Designing a small binder for a GNAT family acetyltransferase

A tryptophan juts from a helix of the target, a GNAT family N-acetyltransferase from Chloroflexota. A tyrosine and two lysines follow it along that helix, and nearby strands and loops complete the site. Every structure and binding effect described here is a computed prediction, not a measurement.

The target sequence: MENWTTRQATADDKEFLYALNRAAYTDLVRRQFGAWDDAWQRSYFEKKWDPQKYEIVEQAGQRIGALSVSRTTAEVRIVEIQLLPAFQGRGIGTELLQREFRHADVLGLPVRLQVLRENRARALYERLGFRVYGETGTHFLMERHNK

The starting binder, a helical protein of 73 residues: QSLFVELWDNANLIEFFSLEKKFRELKSKATKEDKREFDKLKELFHEAANDEEAQREILEQFRRLVKRVRDAN

All mutations are in the binder. Each mutant is built from the best design so far, the incumbent, and compared with it.

The mutant with leucine 13 to histidine, arginine 24 to leucine and glutamate 47 to arginine looks, by prediction, like a large step backward. It has no reliable bound structure. Originally, Leu13 rests on the target's Trp40 and Tyr44, Arg24 hydrogen-bonds to the backbone of the target's Phe33, and Glu47 forms a salt bridge with the target's Lys47. A more polar ring, a missing hydrogen-bond donor and a reversed charge could each do harm.

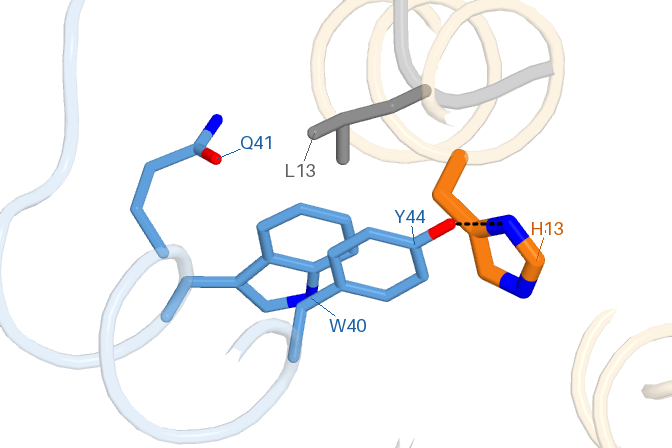
Leucine 13 to histidine beside the target's Trp40, Gln41 and Tyr44, with the old side chain gray, the new one orange and target residues blue. Throughout, dashed lines are the polar contacts of just the one model drawn; the text counts only contacts that most of the models share.

Valine 5 to tyrosine, leucine 7 to isoleucine and phenylalanine 17 to leucine may render the binder more potent, in the model, than the starting design. Position 5, on the first helix, gives up the target's Val79, Leu113 and Tyr125. In the following loop, Ile7 leaves the target's Glu80 for Ile78 and Tyr125, plausibly better company for a hydrocarbon side chain. Leu17, on the second helix, keeps the target's Val29 and Phe33 but loses Trp40. The binder's Trp8 also gains a backbone hydrogen bond to the target's His139. This mutant becomes the incumbent.

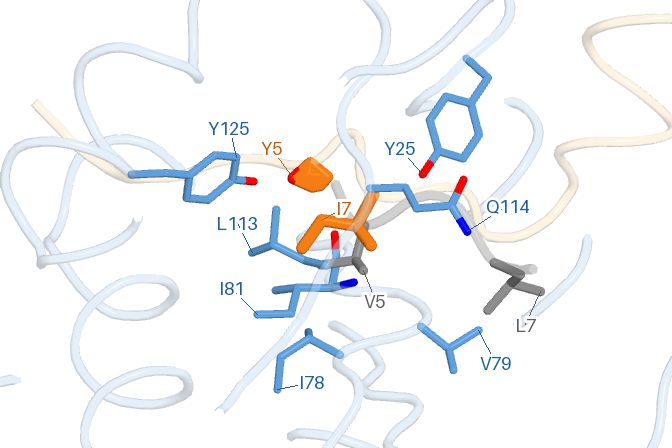
Leucine 7 to isoleucine and valine 5 to tyrosine, with the old binder overlaid on the new pose, near the target's Ile78, Val79, Leu113 and Tyr125.

Here is what leucine 17 to methionine and alanine 49 to methionine do: they sharply lower predicted affinity. Ala49, in the loop after the third helix, normally lies against the target's Tyr44 and Lys47, where a long side chain may not fit. With no dependable pose, losing Leu17's fit against the target's Val29 and Phe33 is also a possible cause.

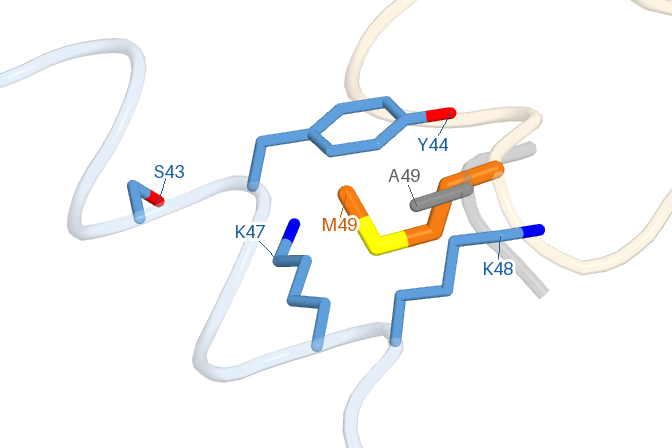
Alanine 49 to methionine near the target's Tyr44, Lys47 and Lys48.

Carrying phenylalanine 4 to serine and glutamate 6 to aspartate, the binder is predicted to hold about as well as the incumbent. Phe4 only grazes the target at this stage, so there may be little to lose. Ser4 settles against the target's Gln82 and Leu83, and Asp6 preserves a hydrogen bond to the target's Asn119, now through backbone. The incumbent stays.

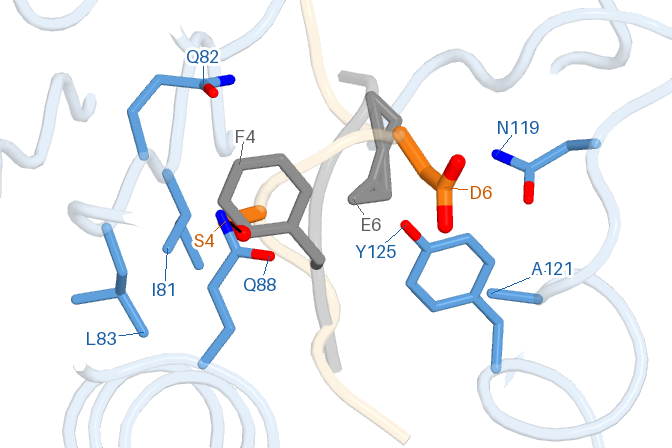
Phenylalanine 4 to serine and glutamate 6 to aspartate near the target's Gln82, Leu83 and Asn119.

The mutant with phenylalanine 4 to isoleucine, lysine 21 to arginine and phenylalanine 45 to serine comes out far weaker in the prediction. No convincing complex forms. Lys21 had leaned on the target's Gln32 and Phe33, and arginine keeps its charge. The likelier culprit is Ser45 on the third helix, too small and polar to replace a ring against the target's Trp40 and Tyr44.

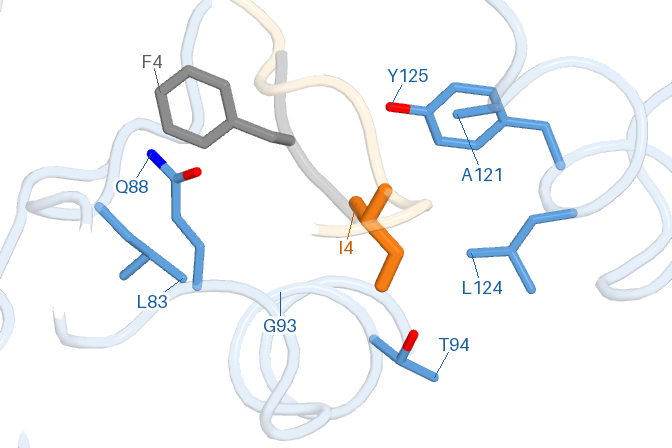
Phenylalanine 4 to isoleucine near the target's Leu83, Leu124 and Tyr125.

Leucine 3 to valine, asparagine 50 to isoleucine and glutamine 55 to methionine are expected to make the binder much less potent. Val3 trades the target's Leu124 for Tyr125, and Ile50 merely brushes the target's Lys47 and Lys48. Met55, on the fourth helix, still touches the target's Tyr44 but loses glutamine's hydrogen bond. The binder's Glu47 also loses its salt bridge, so weakened polar pairing may be responsible.

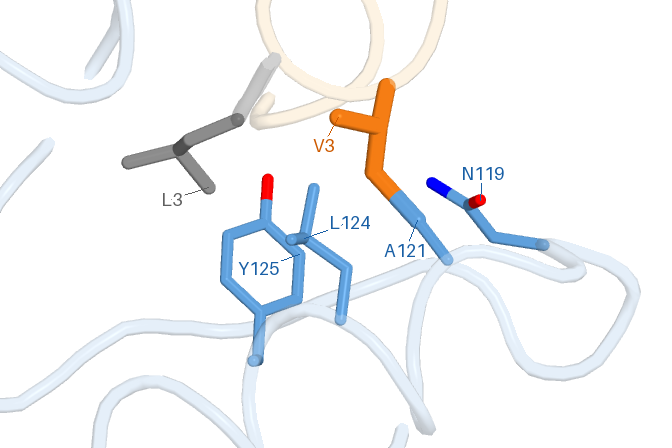
Leucine 3 to valine, with the old binder overlaid on the new pose, near the target's Ala121, Leu124 and Tyr125.

With glutamate 6 to isoleucine, tryptophan 8 to isoleucine and glutamate 52 to tyrosine, computed affinity stays about the same. Ile6 leaves the target's Asn119 for a greasy patch around Leu97 and Leu124. Ile8 abandons the target's Tyr25, Val29 and His139 and pairs its backbone with Ile81. Tyr52 swaps a salt bridge to the target's Lys48 for a hydrogen bond to Gln114. Gains and losses seem to cancel, and the incumbent remains.

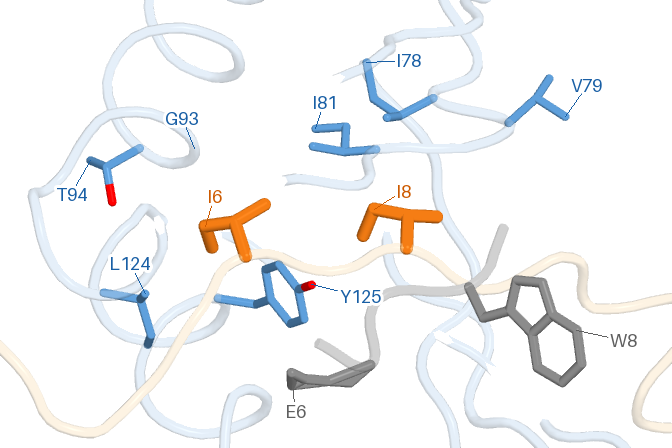
Tryptophan 8 to isoleucine and glutamate 6 to isoleucine, with the old binder overlaid on the new pose, near the target's Ile78, Ile81, Leu124 and Tyr125.

Carrying glutamate 6 to aspartate and phenylalanine 45 to tyrosine, the modelled binder is probably no different in strength from the incumbent. Tyr45 keeps the ring against the target's Trp40 and Tyr44 and adds a hydrogen bond to the latter. That may be offset elsewhere, since Asp6 hardly reaches the target's Asn119 and the binder's Glu47 loses its salt bridge. Neither mutation is kept.

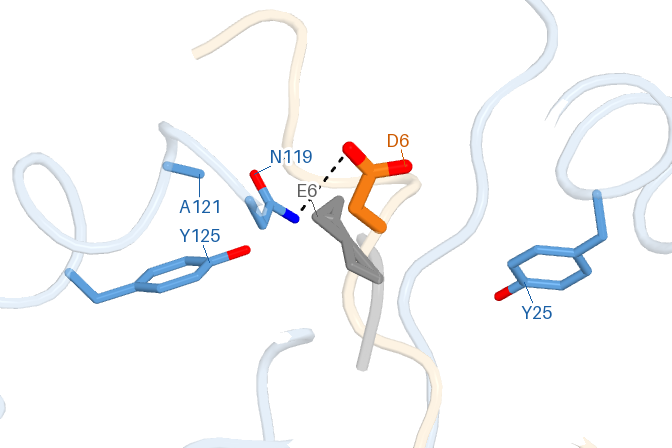
Glutamate 6 to aspartate near the target's Tyr25, Asn119 and Tyr125.

The mutant with leucine 13 to phenylalanine and glutamate 15 to glutamine looks like a step backward in predicted binding. Position 15 has no lasting target contact in either form. Phe13 keeps the target's Trp40 and Tyr44 and adds Gln41, but the binder's Trp8 slips off the target's Val29. The larger ring may disturb the surrounding fit.

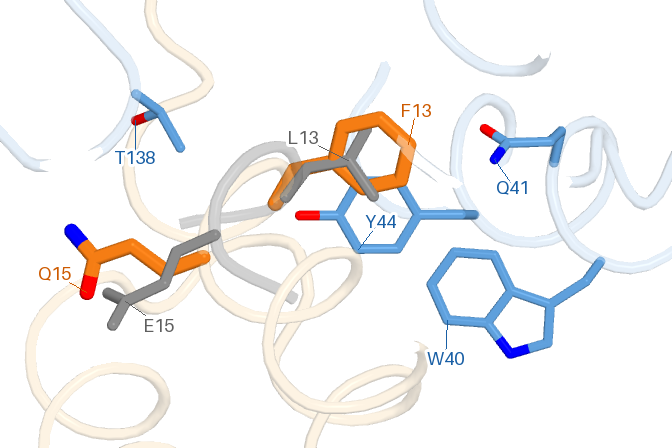
Leucine 13 to phenylalanine and glutamate 15 to glutamine, with the target's Trp40, Gln41, Tyr44 and Thr138.

Glutamate 6 to methionine, leucine 13 to isoleucine and leucine 17 to glutamate leave the binder far less potent, by calculation. No trustworthy pose emerges. Glu17 is the natural suspect, because it brings a charge to where leucine covered the target's nonpolar Val29 and Phe33, although the other two mutations may contribute.

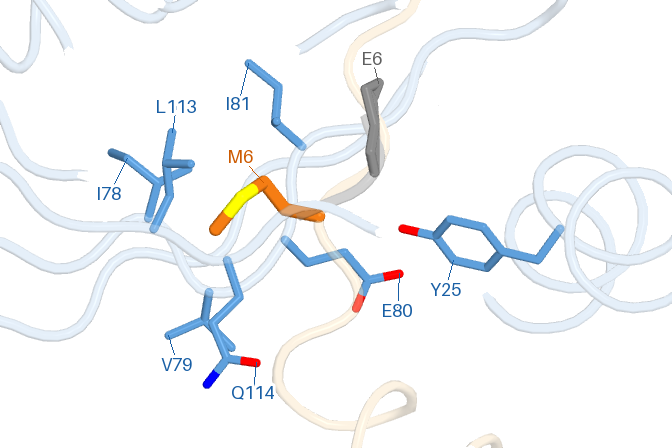
Glutamate 6 to methionine near the target's Tyr25, Val79 and Ile81.

Here is the effect of tryptophan 8 to tyrosine, asparagine 10 to aspartate and isoleucine 14 to valine: they raise predicted affinity. Tyr8 retains tryptophan's partners and adds the target's Leu116. Val14 keeps the target's Phe33, Leu116, Thr138 and His139. In the loop between them, asparagine only skimmed the target's Lys48, whereas Asp10 forms a salt bridge with it and hydrogen-bonds to Tyr44. That charge pairing plausibly helps, as may a new salt bridge from the binder's Lys42 to the target's Asp37. This is the new incumbent.

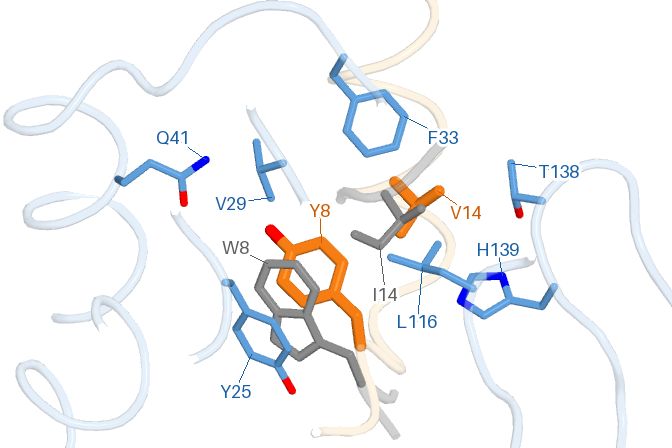
Tryptophan 8 to tyrosine and isoleucine 14 to valine near the target's Tyr25, Val29, Phe33, Leu116 and His139.

Carrying phenylalanine 4 to leucine and aspartate 10 to asparagine, the binder is expected to be weaker than the incumbent. Phe4 has by now settled onto the target's Ile81, Gly93 and Leu124, contacts that Leu4 fails to hold. Neutral Asn10 loses both the salt bridge and the hydrogen bond. This fits a role for the charge, but either mutation could explain the decline.

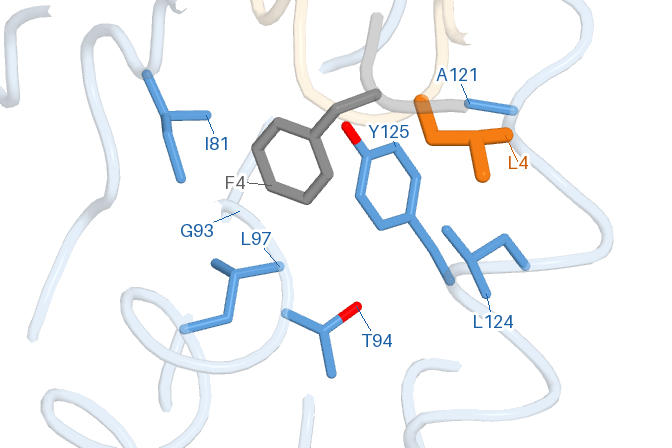
Phenylalanine 4 to leucine near the target's Ile81, Gly93 and Leu124.

The mutant with leucine 13 to isoleucine, phenylalanine 16 to leucine and alanine 49 to tyrosine looks like a setback in the model. Ile13 and Leu16 both stay on the target's Trp40. Tyr49, however, loses alanine's backbone hydrogen bond to the target's Lys48, and the binder's Asp10 lets go of the target's Tyr44. As with methionine, bulk at position 49 may crowd this corner.

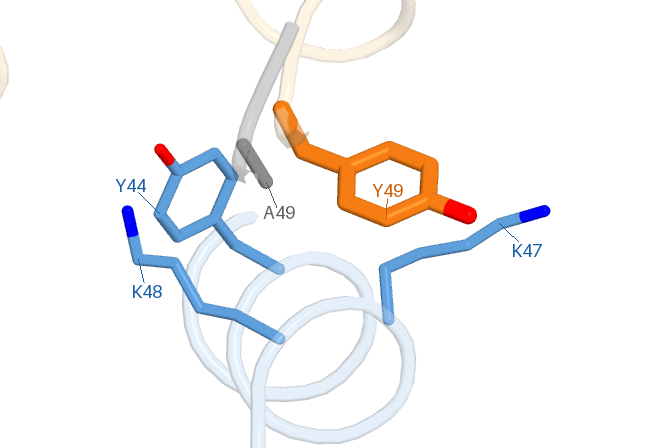
Alanine 49 to tyrosine beside the target's Tyr44, Lys47 and Lys48.

Tyrosine 5 to phenylalanine, glutamate 6 to asparagine and arginine 24 to asparagine may render the binder less potent, the prediction suggests. Phe5 moves from light contacts onto the target's Gly93, and Asn6 keeps a backbone hydrogen bond to the target's Asn119. The clearest loss is on the second helix, where Asn24 seems too short to reach the backbone of the target's Phe33.

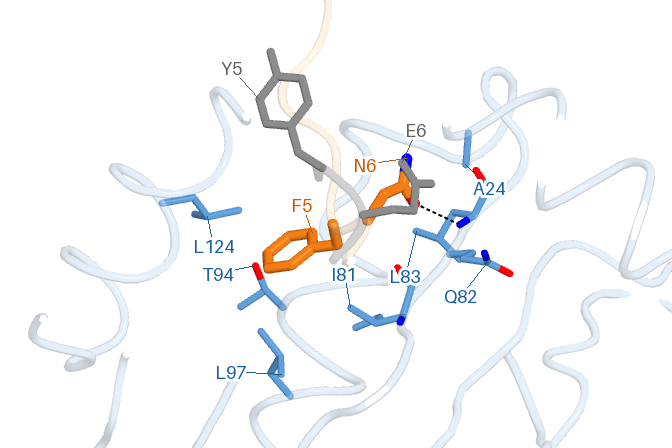
Tyrosine 5 to phenylalanine and glutamate 6 to asparagine near the target's Ala24, Ile81 and Gln82.

Here is what serine 18 to threonine and histidine 46 to leucine do: they increase computed affinity. Thr18 touches the target's Phe33 less than serine did. Leu46, on the third helix, gives up hydrogen bonds to the target's Ser43 and Tyr44, yet still lies against both and Trp40, and adds Lys47. Aromatic rings and a lysine's hydrocarbon stem may suit leucine better, since a polar group must shed water to sit there. This mutant takes over as incumbent.

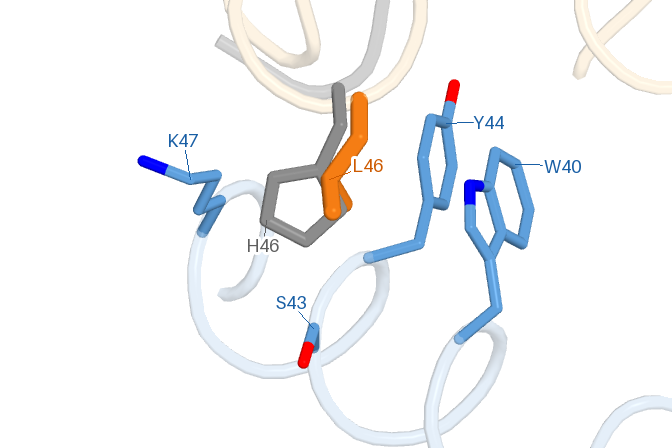
Histidine 46 to leucine beside the target's Trp40, Ser43, Tyr44 and Lys47.

Carrying glutamate 6 to serine, leucine 13 to proline and glutamate 52 to aspartate, the binder is probably weaker, according to the model. Ser6 loses the hydrogen bonds that position 6 now makes to the backbone of the target's Leu116 and Arg120. Pro13 keeps the target's Tyr44 but loses Trp40, and proline can distort a helix. Position 52 has no steady partner either way.

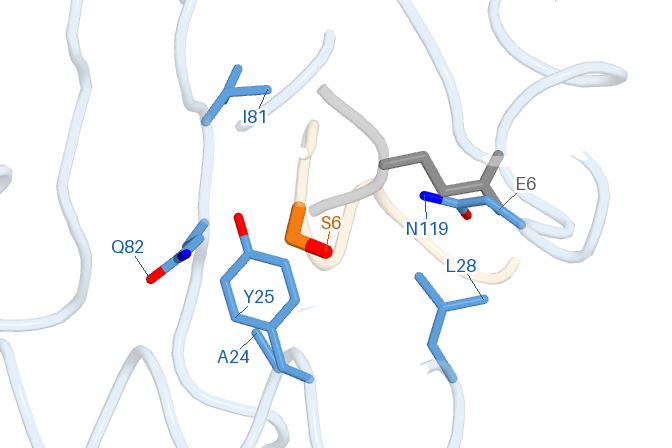
Glutamate 6 to serine, with the old binder overlaid on the new pose, near the target's Tyr25, Ile81 and Asn119.

The mutant with phenylalanine 4 to arginine, leucine 13 to proline and arginine 56 to glutamate looks like a large predicted step backward. Pro13 again misses the target's Trp40, while position 56 stays clear of the target. Arg4 forfeits phenylalanine's seat on the target's Ile81, Gly93, Leu97 and Leu124. A charge suits that patch poorly, which may explain the steeper fall.

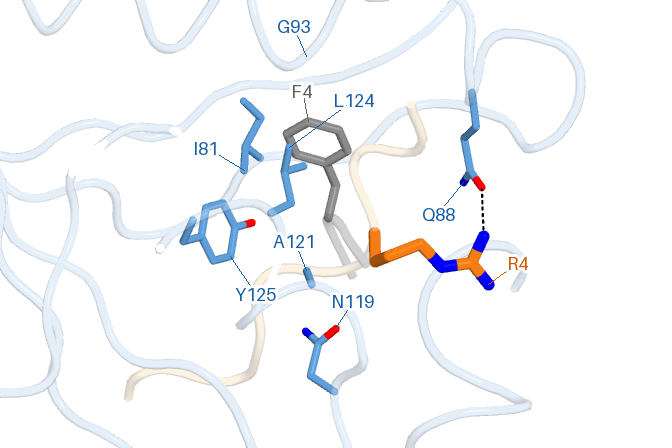
Phenylalanine 4 to arginine near the target's Ile81, Gln88, Gly93 and Leu124.

The best design overall is the incumbent that gained Thr18 and Leu46, and it also carries Tyr5, Ile7, Tyr8, Asp10, Val14 and Leu17. It is predicted to bind far better than the start, with a confidently modelled interface.

Its sequence: QSLFYEIYDDANLVEFLTLEKKFRELKSKATKEDKREFDKLKELFLEAANDEEAQREILEQFRRLVKRVRDAN

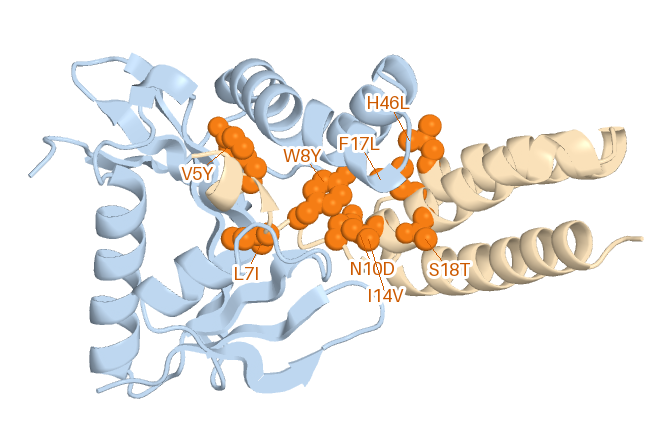
The final complex, with the target pale blue, the binder pale orange and side chains that differ from the start as orange spheres.

The predictions favor a nonpolar cover for the target's Trp40 and Tyr44: leucine at binder positions 13 and 46, rings at 16 and 45, and a small residue at 49. They favor the binder's Val14 and Leu17 against the target's Phe33, with Arg24 reaching its backbone. Near the binder's amino terminus, Phe4 and Ile7 suit the hydrophobic patches around the target's Leu124 and Tyr125, and Tyr8 suits the target's Tyr25 and Val29. The favored polar links include the binder's Asp10 to the target's Lys48 and the binder's Gln55 to the target's Tyr44.

The predictions disfavor replacing the binder's Leu13, putting charge at positions 4 or 17, stripping the ring from 45 and adding bulk at 49. Because every mutant combines mutations, each of these preferences remains an inference.